Student: The starting design is a nanobody against a translation initiation factor from an unclassified Chamaesiphon.

Target: MYKDKSFHTLKQMNKIAYREFGDEEPDTDETAELPPNQHKLKIEASRKGKGGKTVTIISGFQVSPETLSSLTKALKNQCGSGGAMKDNTIEIQGDHRQKLLEIVTKLGYKAKLSGG

Starting nanobody: EVQLVESGGGVVQPGGSLRLSCAASGFIFSLYALYWYRQAAGIERELIASIDHLGKTAYVKSVKGRFTISRDNSENTMYLQMNSLRAEDTGLYYCAKSKVPLRKGALRVPEAYLYWGQGTLVTVSS

In silico complex, binder last:
């Protein structure tokens, strides 16, 4: 009863005659990222925004800068707000704590609100 | 819930063109790799094209140069432009979505890790 991901993929790798499919580059950089469910994200509100406005800060990512950039763009769009990334954190203008918790949980991350 | 709804299938003569659409809902579209599969009668479904969340595409040899996969993240819609159609392109065309977000480069994934649409029929005949 072997359910190793490699052996599933081995049967799928008999379809690796699909080398012509996706043969432009191997996807080796993904090994540098934690899977979402191994994350422990923290989501908190802060008043350090421009003019003392509230920002929501998500920290604890262990992902590539490219992945963080994709997440930042998507989260800004979902919240309809500005935002930025730096150093494995994402900041979204406004107080979007509950909404962001729901979104990152749906993406497979484990997260909690600060102060809870 | 995840929904993938294909449209744009129909009957076309050899050498003709069709554009398929896959309207998506229930997930953050921009973060997922997407796929087109097709199934001719009597054979198993085959992957024909993929597009990752960054817009990088890949194709099987039989459609490369004739088919173009694209995505519009603002409309939550994926497309397949099919040109120079042949009788062998006849089949049921499925939109599929990876269950795992943020995967770069579209290596084939086992079908168990995909959500599927219902399919749209393409018939290429005189």
């Amino acid at each position: 009863m072997y359910k190793d991901k490699s052996f599933h993929t081995l049967k799928q790798m008999n379809k690796i005659a699909y080398r012509e499919f996706g043969d432009e580059e191997p996807d080796t950089d993904e090994t540098a990222e934690l899977p979402p469910n191994q994350h422990k994200l923290k989501i908190e509100a802060s008043r350090k925004g421009k003019g003392g406005k509230t920002v929501t800060i998500i920290s604890g990512f262990q992902v590539s800068p490219e992945t963080l950039s994709s997440l930042t763009k998507a989260l800004k769009n979902q919240c309809g707000s500005g935002g930025a990334m730096k150093d494995n954190t994402i900041e979204i203008q406004g107080d979007h704590r509950q909404k962001l918790l729901e979104i990152v949980t749906k993406l497979g991350y484990k997260a909690k609100l600060s102060g809870g | 819930e995840v929904q993938l709804v294909e449209s744009g299938g129909g009957v076309v003569q050899p050498g003709g063109s069709l554009r398929l659409s896959c309207a998506a809902s229930g997930f953050i579209f921009s973060l997922y790799a997407l796929y087109w599969y097709r199934q001719a009668a009597g054979i198993e479904r085959e992957l024909i094209a993929s597009i990752d969340h960054l817009g990088k595409t890949a194709y099987v040899k039989s459609v490369k140069g004739r088919f173009t996969i694209s995505r519009d993240n603002s409309e939550n819609t994926m497309y397949l432009q099919m040109n120079s159609l042949r009788a062998e392109d006849t089949g049921l065309y499925y939109c599929a979505k990876s269950k795992v977000p943020l995967r770069k480069g579209a290596l084939r994934v086992p079908e168990a890790y995909l959500y599927w649409g219902q399919g749209t029929l393409v018939t290429v005949s005189s």

How does it sit?

Tutor: Structures and binding outcomes here are computed, not measured. Numbering runs sequentially along each chain, without an antibody scheme. The binder's CDR1 lies against target helices: Ile28 meets Gln78, Leu31 covers Ser70, Ala74 and Leu107, and Tyr32 also meets that leucine. In CDR2, Leu54 rests on target Glu66, and in CDR3, Pro101 and Leu102 touch target Leu107 and Leu71, respectively. Binder Leu47, Ser50, Ala58 and Val60 gather around Phe21 in a target loop. Take care: both chains have a Leu107.

Student: Binder Tyr59 in CDR2 grazes target Glu20 and Phe21, while Leu107 in CDR3 has no lasting contact. True or false: Tyr59→Leu + Leu107→His would boost predicted affinity.

Tutor: False; predicted affinity stays about level, so the starting design remains the current lead. The pose shifts, with Leu59 brushing target Phe21 and Gly22, and His107 resting on target Tyr18. A new contact need not bring a net gain.

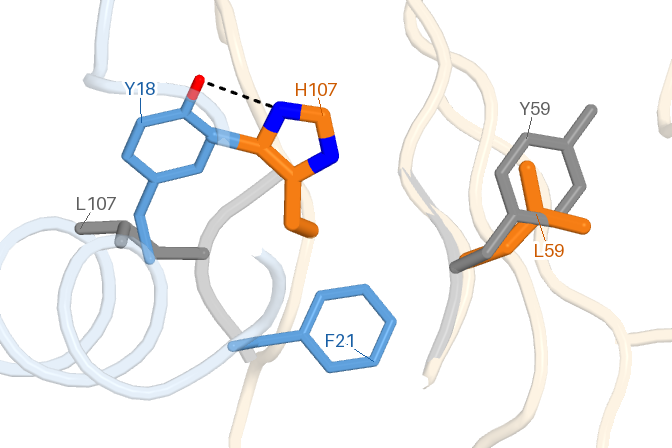
Tyr59→Leu + Leu107→His, with old side chains gray, new ones orange, and target Tyr18 and Phe21 blue. The close-ups each come from a single predicted structure, whose polar contacts are dashed; a bond that most other predictions lack is treated as absent in the text.

Student: Leu102 in CDR3 sits against target Leu71. Would you keep the Leu102→Phe mutant or drop it?

Tutor: Keep it; modelled binding improves, making this the current lead. The binder resettles, and Phe102 reaches target Thr67 and Tyr109 as well as Leu71. The broad aromatic ring probably covers this largely nonpolar patch more fully than leucine does.

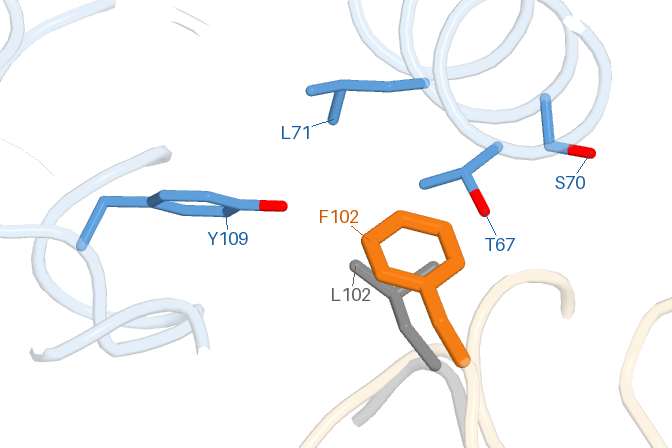
Leu102→Phe beside target Thr67, Ser70, Leu71 and Tyr109.

Student: With Phe102 on that patch, binder Leu107 now lies against target Glu20. Should Phe102→Thr + Leu107→Asn be avoided?

Tutor: Yes, predicted binding drops steeply, and no reliable pose emerges. Small, polar threonine probably cannot replace the ring's packing, although Asn107 may share the blame.

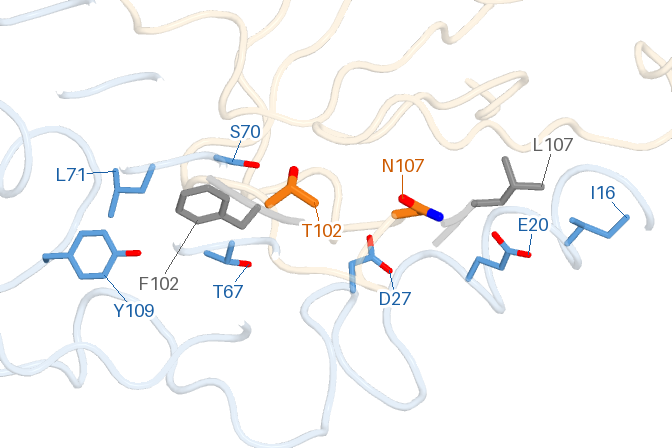
Phe102→Thr + Leu107→Asn with target Glu20, Thr67, Leu71 and Tyr109.

Student: Leu54 in CDR2 leans on target Glu66. I'm curious whether Leu54→Ser holds the target more firmly than the current lead does.

Tutor: No, far less firmly in the prediction, and the binder cannot be placed with confidence. Glutamate has a nonpolar stretch below its charged tip, which leucine may cover in a way that short, polar serine cannot.

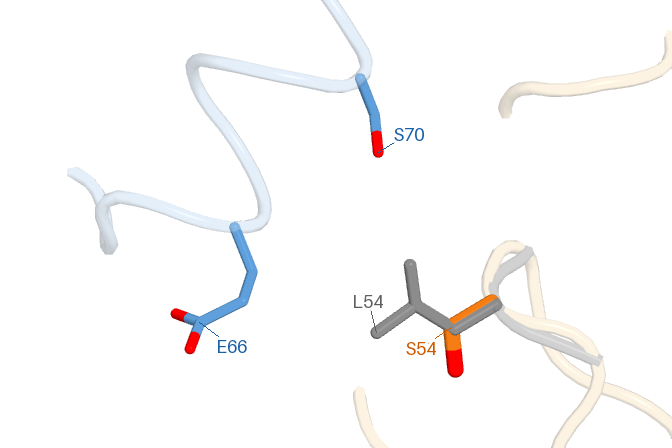
Leu54→Ser near target Glu66 and Ser70.

Student: Pro101 in CDR3 presses against target Leu107. True or false: Pro101→Ala would raise affinity.

Tutor: False; computed affinity goes down. The pose changes, and Ala101 only skims that leucine. Proline's ring probably supplies packing surface, and its rigidity may also help position the neighbouring Phe102.

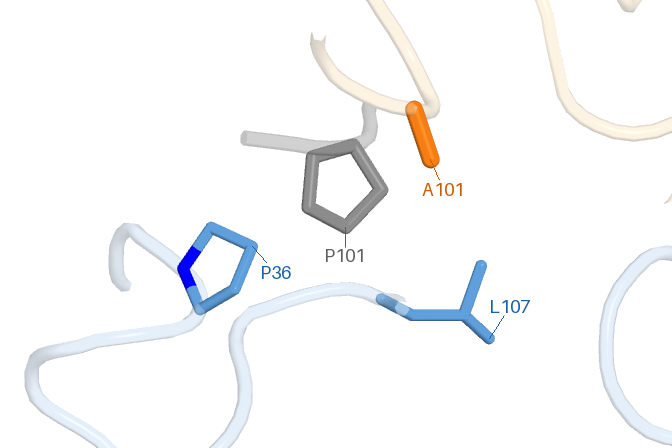
Pro101→Ala with target Pro36 and Leu107.

Student: Arg108 in CDR3 lies against target Glu24 and hydrogen-bonds to the backbone of Glu25. Would you keep Arg108→Tyr or drop it?

Tutor: Either way; predicted binding hardly moves, and the current lead retains arginine. In the adjusted pose, Tyr108 finds no stable partner. That suggests the arginine's contacts with this acidic stretch are dispensable.

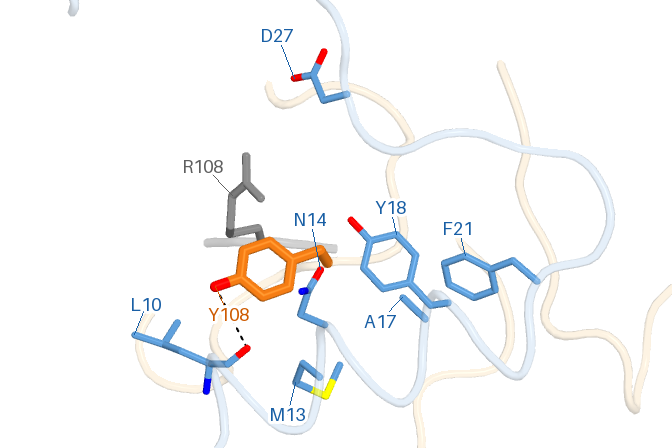
Arg108→Tyr with target residues including Ala17, Tyr18, Phe21 and Asp27.

Student: Ile28 in CDR1 meets target Gln78, and His53 in CDR2 just brushes target Ser70. Should Ile28→Thr + His53→Ile be avoided?

Tutor: Yes, modelled binding falls sharply, leaving no trustworthy pose. Threonine offers less nonpolar surface, and isoleucine lacks histidine's hydrogen-bonding ring. Either loss could matter, and this pair cannot separate them.

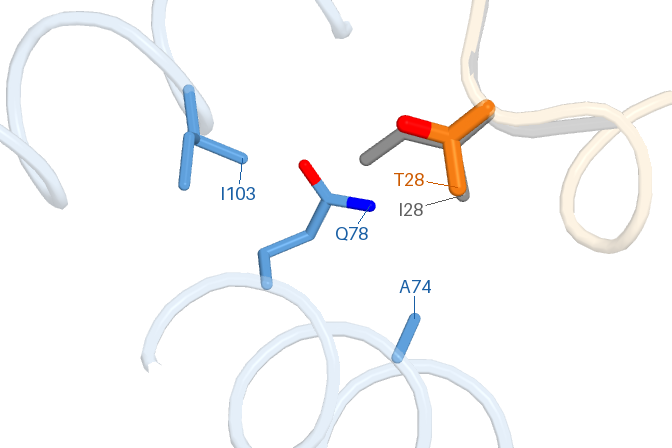
Ile28→Thr near target Ala74, Gln78 and Ile103.

Student: Given that light touch between His53 and target Ser70, I'd like to know whether His53→Tyr alone grips more firmly than the current lead.

Tutor: No, it is predicted to grip far less firmly, with no dependable placement. Histidine's slight contact doesn't explain so large a loss in this sequence.

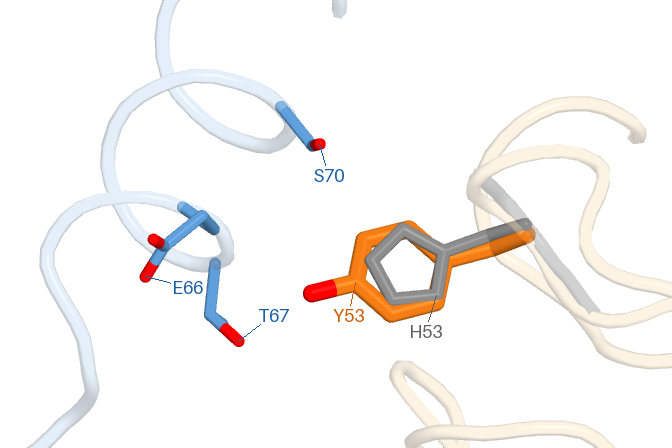
His53→Tyr beside target Glu66, Thr67 and Ser70.

Student: Binder Phe102 still covers target Thr67, Leu71 and Tyr109, and binder Leu107 meets target Glu20. True or false: Phe102→Gln + Leu107→Arg would boost affinity.

Tutor: False; expected affinity plunges, and the pose becomes uncertain. Arginine could in principle pair with glutamate, but nothing here supports that. Trading the ring for a polar amide is a plausible cause, though the two mutations aren't separated.

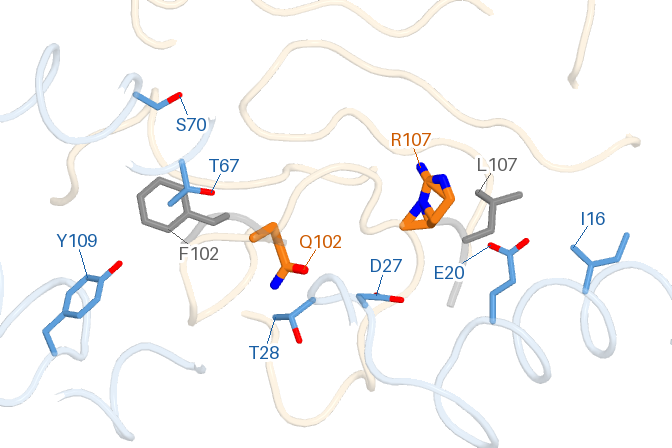
Phe102→Gln + Leu107→Arg with target Glu20, Asp27, Thr67 and Tyr109.

Student: Binder His53 grazes target Ser70, while Arg108 contacts target Glu24 and Glu25. Would you keep or drop His53→Tyr + Arg108→Ser?

Tutor: Drop it; computed binding suffers badly, and no convincing pose appears. Tyr53 alone also fares badly in this background, so all we learn about Ser108 is that it offers no rescue.

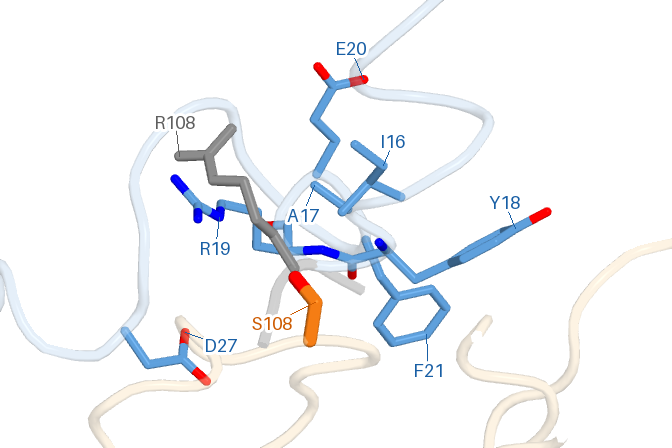
Arg108→Ser with target Ile16 through Phe21, and Asp27.

Student: Ser30 in CDR1 only just reaches target Ala74. Should Ser30→Glu be avoided?

Tutor: No, it boosts predicted binding and joins Phe102 in the current lead. The binder shifts, and Glu30 settles against Ala74. Its longer side chain probably bridges the gap to the helix. Target Lys73 is nearby and might favor the negative charge, but that is conjecture.

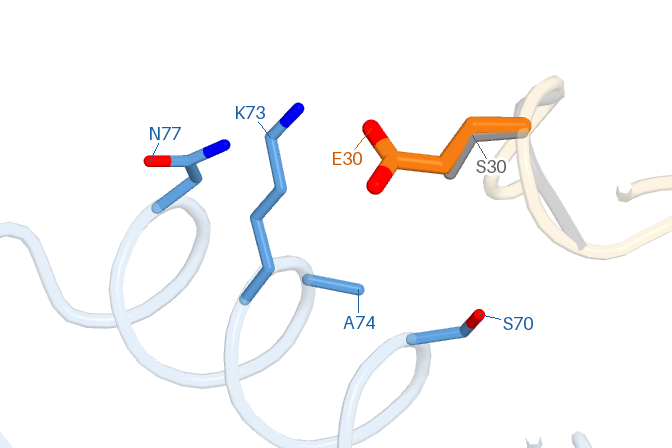
Ser30→Glu beside target Ser70, Lys73, Ala74 and Asn77.

Student: Binder Leu107 now lacks a steady partner, while Phe102 stays on target Thr67, Leu71 and Tyr109. I wonder whether Phe102→Ser + Leu107→Val binds more firmly than the current lead.

Tutor: No, far less firmly, by prediction. Ser102 loses hold of the patch and the binder moves. Val107 meets target Phe21, His53 touches and hydrogen-bonds to target Thr67, and Arg103 rests on target Pro35. These gains apparently cannot make up for the missing ring, though valine's own effect is unknown.

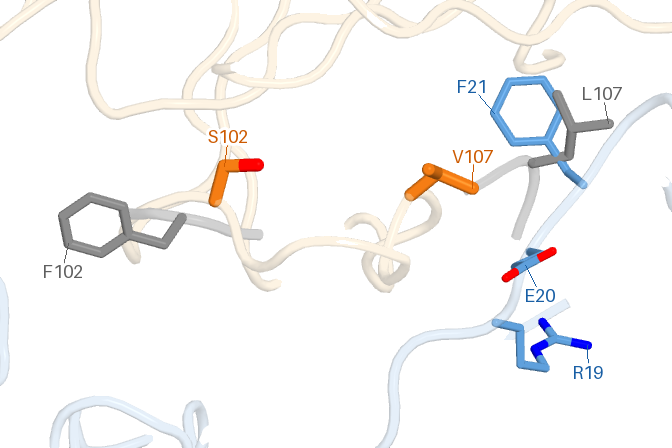
Phe102→Ser + Leu107→Val with target Arg19, Glu20 and Phe21.

Student: Binder His53 still skims target Ser70, and Tyr113 in CDR3 makes no regular contact. True or false: His53→Tyr + Tyr113→Asp would raise affinity.

Tutor: True, predicted affinity goes up, and both mutations enter the current lead. In a shifted pose, Tyr53 hydrogen-bonds to target Thr67 and lies against Ser70, while Asp113 has no consistent partner. Since Tyr53 does so poorly in the earlier mutants, its effect seems to depend on context. Glu30, Asp113 or both may favor a pose that accommodates it, so neither new mutation earns the credit alone.

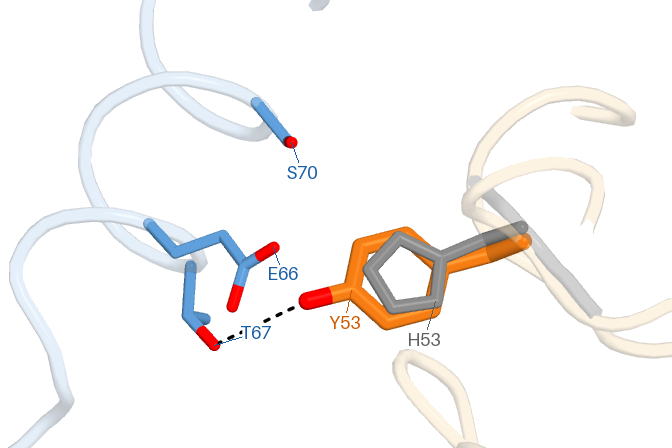
His53→Tyr with target Glu66, Thr67 and Ser70.

Student: Binder Glu30 rests on target Ala74, and Ala58 in CDR2 now has no steady contact. Would you keep Glu30→Val + Ala58→Lys or drop it?

Tutor: Drop it; modelled binding suffers. The pose moves, Val30 merely grazes Ala74, and Lys58 finds no lasting partner. Like serine, valine is shorter than glutamate and uncharged, which may explain the loss, although lysine could contribute.

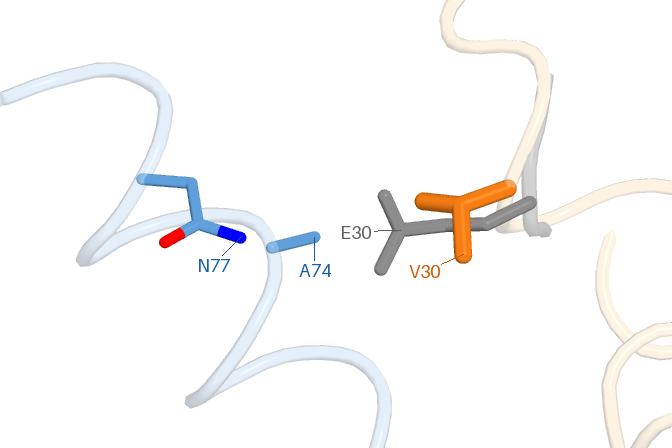
Glu30→Val near target Ala74 and Asn77.

Student: Leu31 in CDR1 nestles among target Ser70, Ala74 and Leu107, while Lys56 in CDR2 has no stable contact. Should Leu31→Glu + Lys56→Arg be avoided?

Tutor: Yes, predicted binding drops heavily, and the binder has no credible placement. Putting a charge into that mostly nonpolar site seems a likelier cause than the conservative swap at 56, but neither is tested alone.

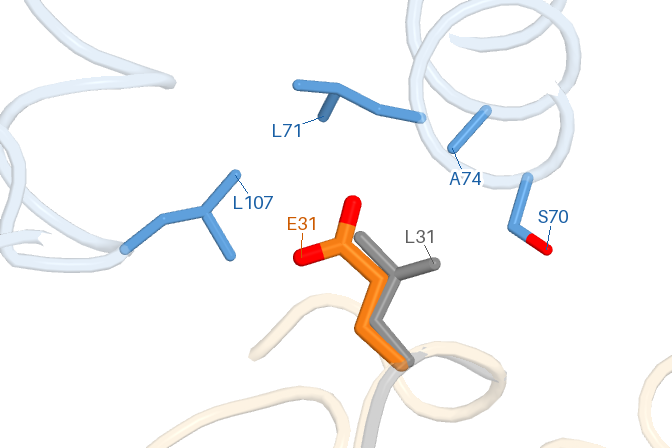
Leu31→Glu among target Ser70, Leu71, Ala74 and Leu107.

Student: Which design ranks best overall?

Tutor: The one carrying Ser30→Glu + His53→Tyr + Leu102→Phe + Tyr113→Asp. It is predicted to bind far better than the start, with moderate confidence in its interface.

Its sequence: EVQLVESGGGVVQPGGSLRLSCAASGFIFELYALYWYRQAAGIERELIASIDYLGKTAYVKSVKGRFTISRDNSENTMYLQMNSLRAEDTGLYYCAKSKVPFRKGALRVPEADLYWGQGTLVTVSS

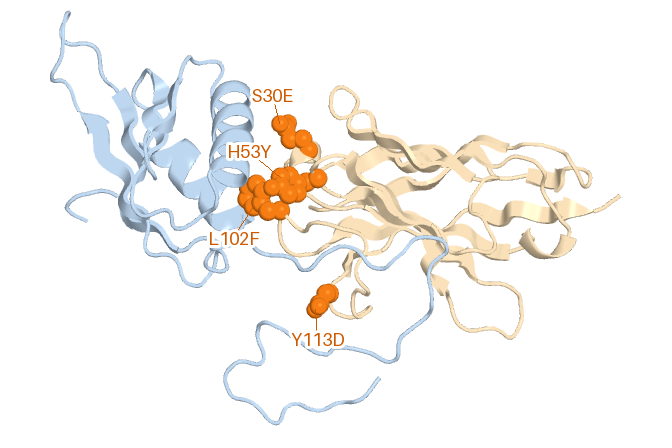
The whole final complex, with the target pale blue, the binder pale orange, and side chains that differ from the start as orange spheres.

Student: So what does this target want from a binder?

Tutor: The predictions favor close, largely nonpolar packing on its helices. That means an aromatic ring at binder position 102 over target Thr67, Leu71 and Tyr109, with binder Leu31, Tyr32 and Pro101 around target Leu107, and Ile28 on target Gln78. They also favor glutamate at 30, reaching target Ala74, and retaining leucine at 54. Tyrosine at 53, hydrogen-bonded to target Thr67, is favored only in the design that also has Glu30 and Asp113.

The final model adds salt bridges from binder Lys64 to target Asp23 and from binder Lys104 to target Glu66, and sets binder Lys61 against target Gly22, though no mutant tests these. Binder positions 59, 107 and 108 look more tolerant.

The predictions argue against serine at 54, alanine at 101 and, on the evidence of paired mutations, small or polar residues at 102 or a negative charge at 31. Because the pose moves so readily, each mutation is best judged in the sequence that will carry it.